Interviewer: The target is a type II toxin-antitoxin system HicA family toxin: MARFQAWLGNTGVEHTKHNNGFHVVLRLPDGRMIDCWPSTRKWQLRGQKISRSGKALHDLVRQSLRPWS

The starting nanobody, numbered sequentially along the chain, is: EVQLVESGGGLVQPGGSLRLSCAASGFTFDDNNIIGWVRRAPGKGEELVARLVLRTGTTSYADSVKGRFTISADISKNTAYLQMNSLRVEDTAVYYCAKRDVPKGITSRYKSYWGQGTLVTVSS

Designer: Every structure and binding outcome here is a computed prediction rather than a measurement.

Interviewer: Is Ile34Tyr with Val102Arg an upgrade over the starting nanobody?

Designer: No, it's a predicted downgrade, so the start remains our reference, the best design so far. The binder's Ile34, in CDR1, rests against target Asp30 and Trp68, and its Val102, in CDR3, against Asp30 and Arg32. The variant has no reliable pose. Tyrosine may crowd the site, or arginine may repel Arg32.

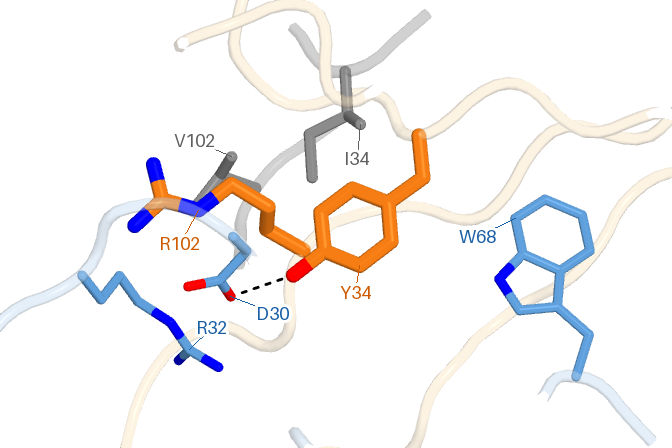
Ile34Tyr and Val102Arg near target Asp30, Arg32 and Trp68, with old side chains gray, new ones orange and target residues blue. Only one of the repeated predictions is pictured each time, with dashes for its possible hydrogen bonds; a bond that most other predictions lack is treated as absent in the text.

Interviewer: Is the Val102Asn and Tyr110Gln variant an improvement?

Designer: No, it's predicted to be a step backward. Tyr110, in CDR3, lies against target Asp30 and hydrogen-bonds to it, while Val102 touches the same residue. The variant's placement is uncertain, but swapping a ring and a hydrocarbon for polar amides plausibly weakens that packing.

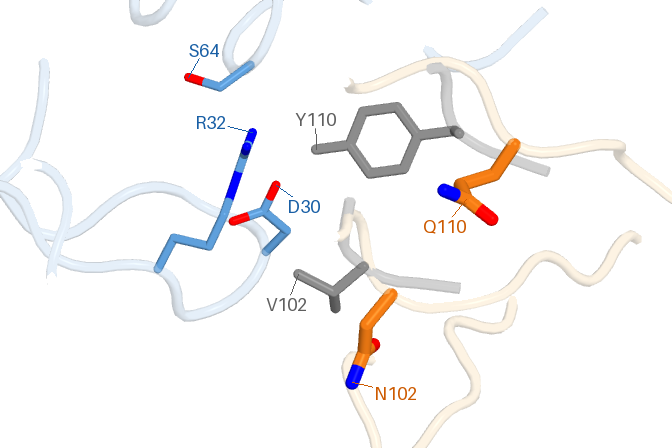
Tyr110Gln and Val102Asn with target Asp30, Arg32 and Ser64.

Interviewer: Would you expect Thr58Leu with Ser108Gly to destabilise the complex?

Designer: No, the complex is predicted to be stabilised, and this becomes the reference. Position 58, in CDR2, has no steady contact before or after, and Gly108, in CDR3, only grazes target Gln63. Elsewhere, binder Arg100 gains a hydrogen bond to the target's Arg66 backbone and Tyr110 gains one to target Arg32, although binder Pro103 stops packing there. The benefit may be indirect, and neither mutation can claim it alone.

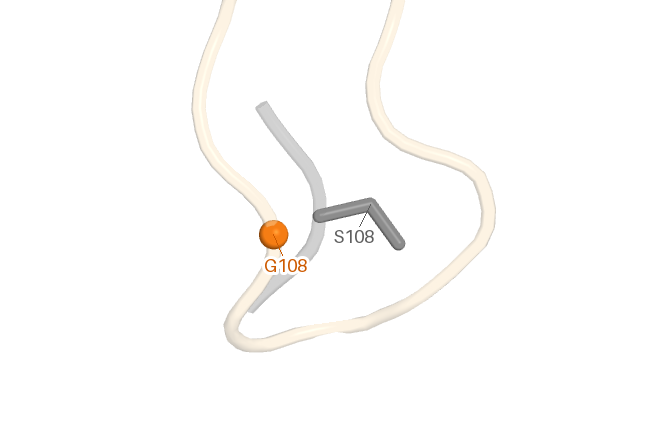
Ser108Gly, with no target residue close enough to draw.

Interviewer: Does Val102Asp improve recognition of the target?

Designer: No, predicted recognition worsens sharply. Valine sits against target Asp30 and Arg32, and with aspartate no dependable pose emerges. A neighbouring arginine might seem to invite an acid, but repulsion from Asp30 and the cost of burying a charge probably outweigh any attraction.

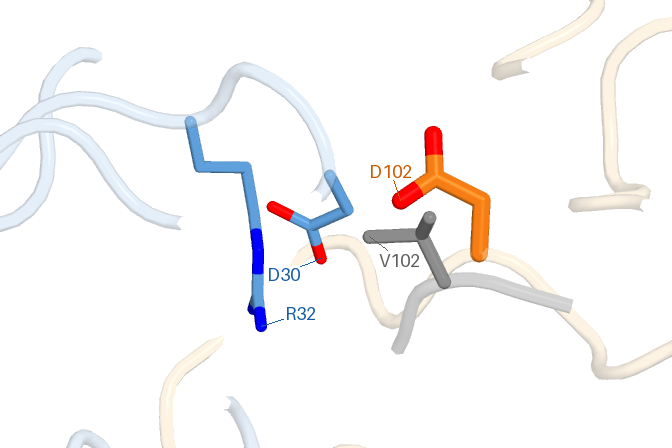
Val102Asp with target Asp30 and Arg32.

Interviewer: Is Lys99Asp with Pro103Gln affinity-enhancing, affinity-reducing or neutral?

Designer: Strongly affinity-reducing, by prediction. In CDR3, Lys99 only brushes target Trp68, while the Pro103 backbone hydrogen-bonds to target Arg32. The new contacts are uncertain. Reversing a charge or removing proline's rigidity could each disturb the loop's shape.

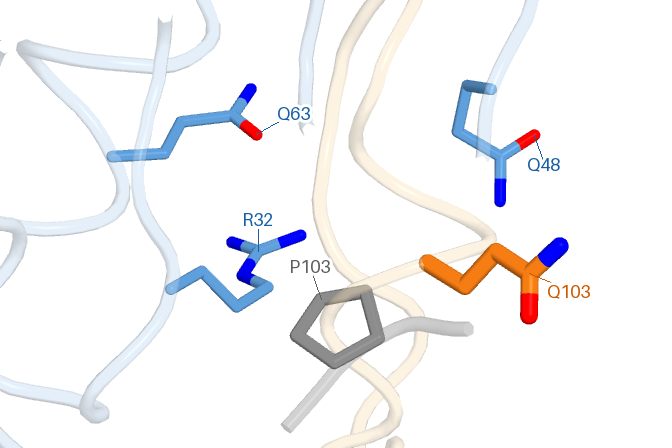
Pro103Gln with target Arg32, Gln48 and Gln63.

Interviewer: Is Ile34Val with Lys104Thr an upgrade over the reference?

Designer: No, it's a predicted sideways move and isn't kept. Valine preserves isoleucine's contacts with target Asp30 and Trp68, so a slightly smaller hydrophobic residue seems adequate. In CDR3, Thr104 loses lysine's backbone hydrogen bond to target Gln48, which suggests that bond is dispensable.

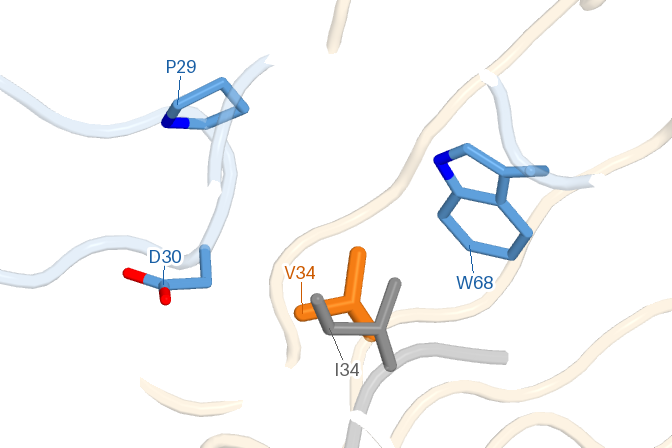
Ile34Val with target Pro29, Asp30 and Trp68.

Interviewer: Is the Thr56Asp and Val102Ile variant an improvement?

Designer: No, predicted binding is on par, and the reference stands. Ile102 meets target Asp30 and Arg32 as valine does, consistent with a preference for branched hydrocarbon there. In CDR2, Thr56 skims target Gly31, whereas Asp56 finds no steady partner in this variant.

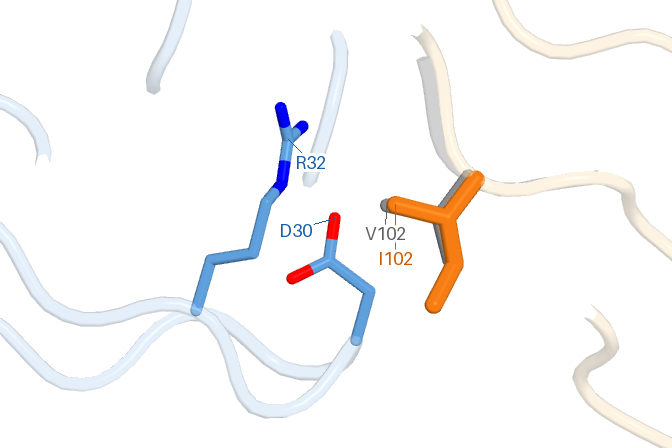
Val102Ile with target Asp30 and Arg32.

Interviewer: Would you expect Gly108Asn to destabilise the complex?

Designer: No, modelled stability stays about the same, so glycine remains. Where glycine hardly reaches target Gln63, asparagine hydrogen-bonds to the target's Arg32, Gln63 and Leu60 backbone and lies against Gln63 and Ser64. However, binder Arg100, Pro103 and Tyr110 each lose a hydrogen bond. The loop appears to trade one set of contacts for another.

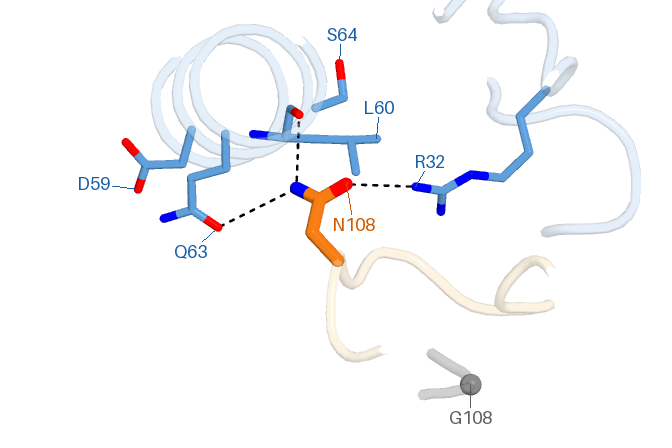
Gly108Asn with target Arg32, Leu60, Gln63 and Ser64, the old binder laid onto the new pose.

Interviewer: Does Arg55Lys with Gly105Asp confer better recognition?

Designer: No, recognition is predicted to worsen. Arg55, in CDR2, leans on target Gly31, and the backbone of Gly105, in CDR3, hydrogen-bonds to target Arg32. Without a trustworthy pose, I can't tell whether lysine packs less well or aspartate distorts the loop.

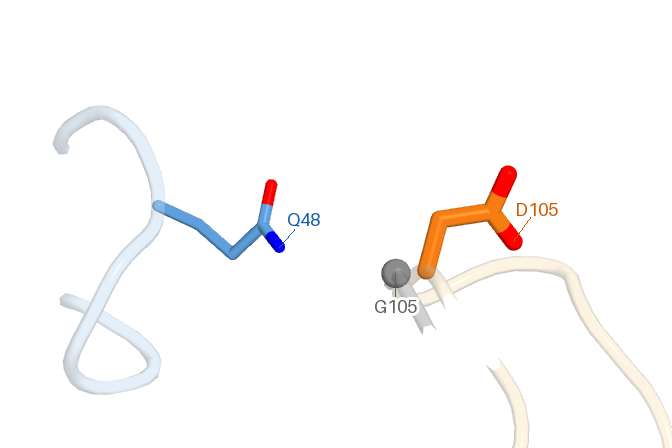
Gly105Asp with target Gln48.

Interviewer: How would you classify Gly105Asn alone?

Designer: As affinity-reducing in the prediction. The backbone bond to target Arg32 disappears, asparagine makes no lasting contact instead, and binder Arg100 loses its bond to the target's Arg66 backbone. Glycine allows backbone angles that other residues adopt less easily, which could explain both results at position 105.

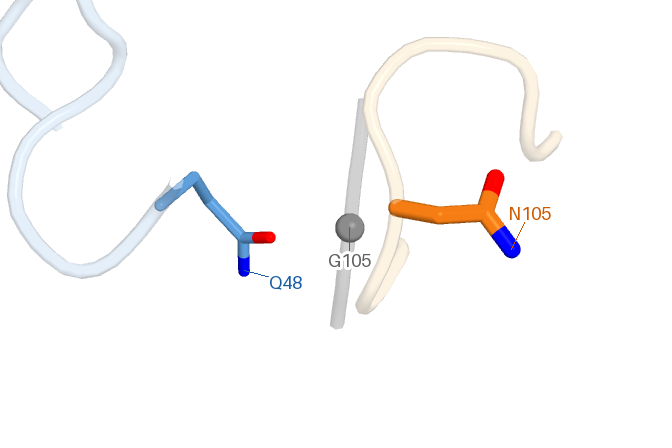
Gly105Asn with target Gln48.

Interviewer: Is Val53Pro with Thr56Asp an upgrade?

Designer: Yes, it's a predicted upgrade, and both mutations join the reference. In CDR2, Val53 only grazes target Pro29, Asp30 and Gly31, whereas proline settles against Asp30. Asp56 replaces threonine's faint Gly31 contact with a salt bridge to target Arg27. Binder Leu58 also comes to rest on Arg27, and Arg55 on target Arg32. Since Asp56 has no partner in the earlier variant with Val53, proline may position the loop for that bridge, though its effect isn't isolated.

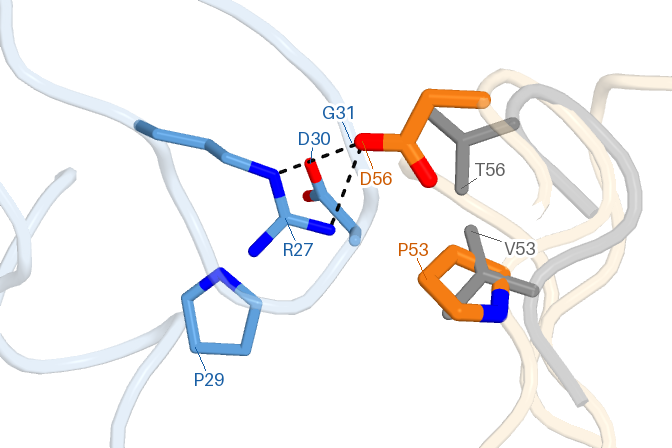
Val53Pro and Thr56Asp with target Arg27, Pro29, Asp30 and Gly31.

Interviewer: Is the Asp56Gly and Arg100Tyr variant an improvement on that?

Designer: No, it's predicted to be a large step backward. Glycine gives up the salt bridge to target Arg27. Tyr100 still touches target Trp68 but lacks arginine's hydrogen bond to the target backbone, which in this reference is at Pro67. Either lost polar contact could account for the drop.

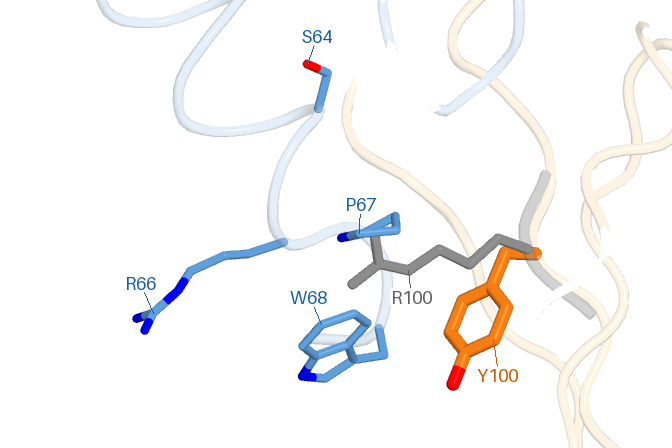
Arg100Tyr with target Ser64, Arg66, Pro67 and Trp68.

Interviewer: Would you expect Asp56Ser with Ser112Gly to destabilise the complex?

Designer: Yes, it's expected to be greatly destabilised. Asp56 pairs with target Arg27, while Ser112, in CDR3, only brushes target Trp68. The variant can't be placed reliably. Losing the charge is a plausible cause, but glycine could also loosen the base of CDR3.

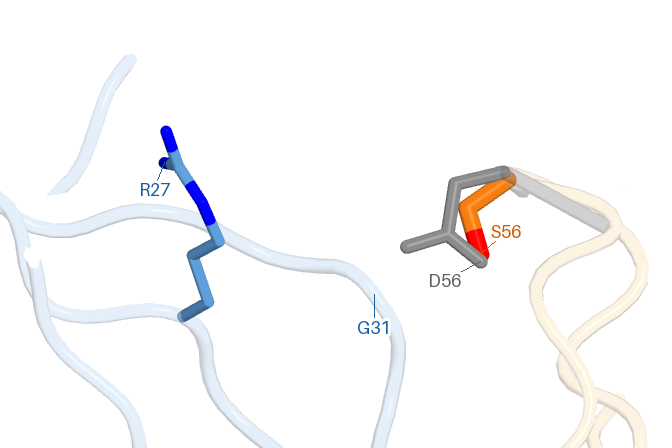
Asp56Ser with target Arg27 and Gly31.

Interviewer: Does Thr107Ser with Tyr110Pro improve recognition?

Designer: No, computed recognition is far worse. Thr107, in CDR3, has no steady contact, but Tyr110 lies against target Asp30, Gln63 and Ser64, hydrogen-bonding to Asp30 through its side chain and to Gln63 through its backbone. Proline removes both the aromatic ring and the backbone NH, making it the likelier cause, although the new pose is unresolved.

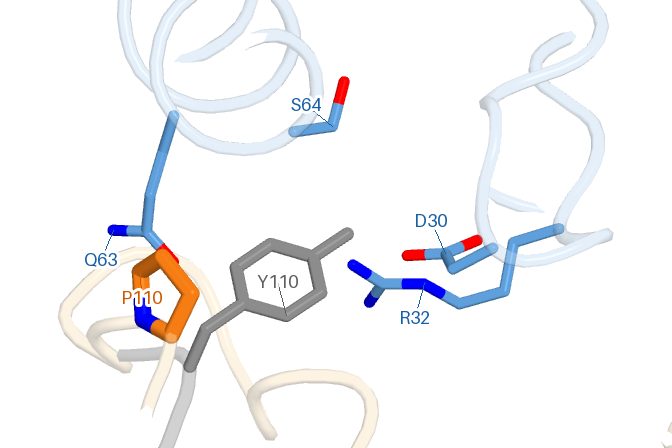
Tyr110Pro with target Asp30, Arg32, Gln63 and Ser64, the variant laid onto the earlier design's pose.

Interviewer: How would you classify Asp56Tyr?

Designer: As strongly affinity-reducing, by prediction. Tyrosine cannot form aspartate's salt bridge with target Arg27, and no convincing pose remains. This single mutation shows that position 56 matters in its own right. Added bulk may contribute, but lost charge is what the glycine, serine and tyrosine variants share.

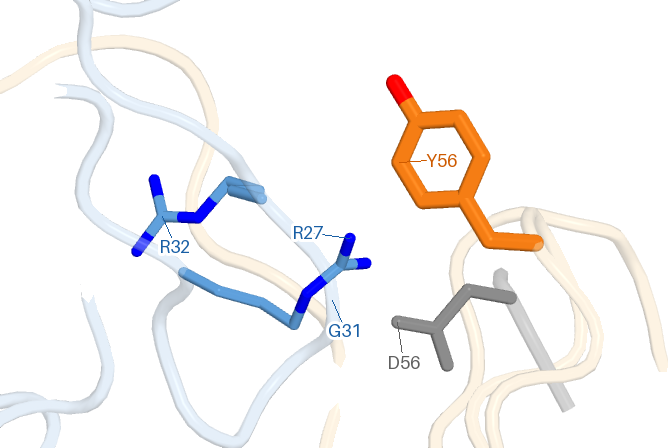
Asp56Tyr with target Arg27, Gly31 and Arg32.

Interviewer: Is Ser112Thr an upgrade over the reference?

Designer: Yes, it's a predicted upgrade and is carried forward. Threonine, like serine, makes only glancing contact with target Trp68, while binder Pro103 regains its packing against target Arg32. The branched side chain might steady CDR3, but the local contacts don't explain the gain.

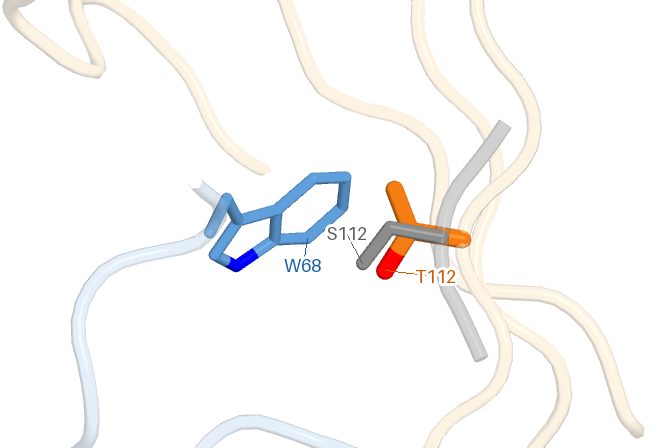
Ser112Thr with target Trp68.

Interviewer: Is the Ala98Ile variant an improvement?

Designer: No, predicted binding takes a big step backward. At the start of CDR3, both alanine and isoleucine touch target Trp68. At target Arg32, binder Pro103 loses its packing and Tyr110 gains a hydrogen bond. Those shifts hardly explain so large a drop; perhaps the bigger side chain keeps Trp68 from seating fully.

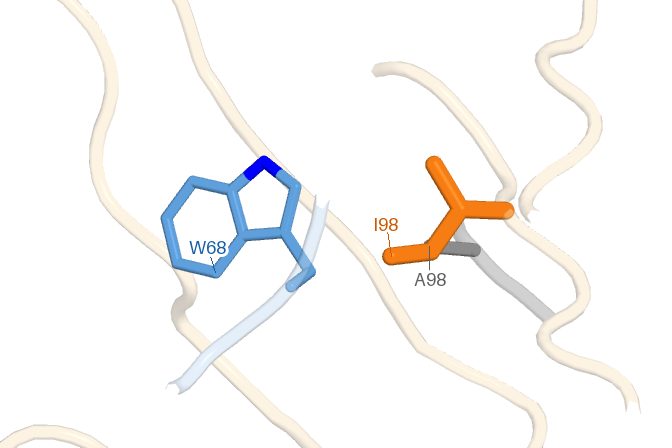
Ala98Ile with target Trp68.

Interviewer: Would you expect Arg51Leu with Ala98Arg to destabilise the complex?

Designer: Yes, the modelled complex is severely destabilised. In CDR2, Leu51 still meets target Pro29 and Trp68 but loses arginine's hydrogen bond to the Pro29 backbone. Arg98 loses alanine's Trp68 contact and scarcely reaches target Pro67. Binder Ile34 also parts from Trp68, and binder Glu46 and Arg100 lose hydrogen bonds to target Ser69 and Pro67. Bulk at 98 may again disturb the target's tail, though either mutation could contribute.

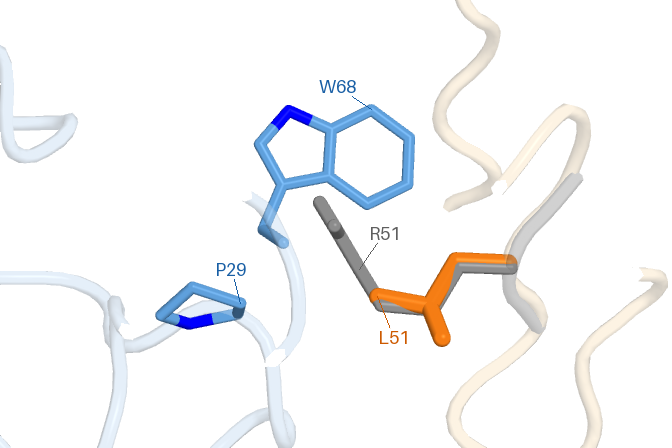
Arg51Leu with target Pro29 and Trp68.

Interviewer: Which design ranks highest overall?

Designer: The one carrying Val53Pro, Thr56Asp, Thr58Leu, Ser108Gly and Ser112Thr: EVQLVESGGGLVQPGGSLRLSCAASGFTFDDNNIIGWVRRAPGKGEELVARLPLRDGLTSYADSVKGRFTISADISKNTAYLQMNSLRVEDTAVYYCAKRDVPKGITGRYKTYWGQGTLVTVSS

Its predicted binding is far better than the start's, with moderate confidence in the modelled interface.

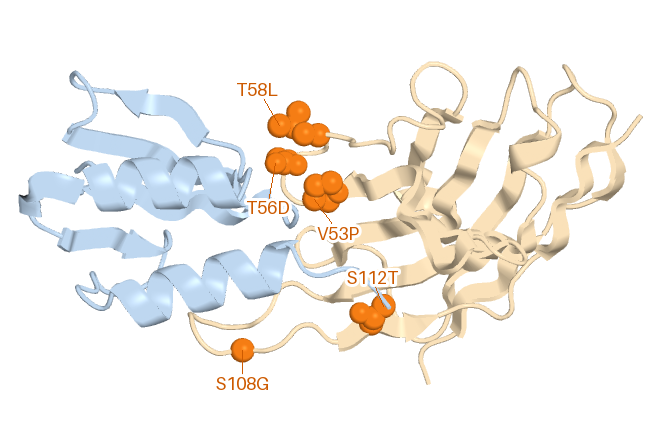
The whole final complex, target pale blue and binder pale orange, with side chains that differ from the start as orange spheres.

Interviewer: What does this target want from a binder?

Designer: The predictions favor a snug seat for target Trp68, formed by binder Ile34, Arg51, Ala98 and Arg100 with framework Leu48 and Trp114. They favor isoleucine or valine at 34, a small residue at 98, threonine nearby at 112, and arginines at 51 and 100 that also hydrogen-bond to the target's backbone.

Opposite target Arg27, they favor aspartate at binder position 56, accompanied by Pro53 and Leu58. Around target Asp30 and Arg32, they favor a branched hydrophobic residue at 102, tyrosine at 110, and backbone hydrogen bonds from Pro103 and Gly105, while binder Ile106 covers target Trp43 and Leu45.

They argue against bulk at 98, polar or charged residues at 102, replacing Gly105 or Tyr110, and removing the charge at 56 once it pairs with Arg27.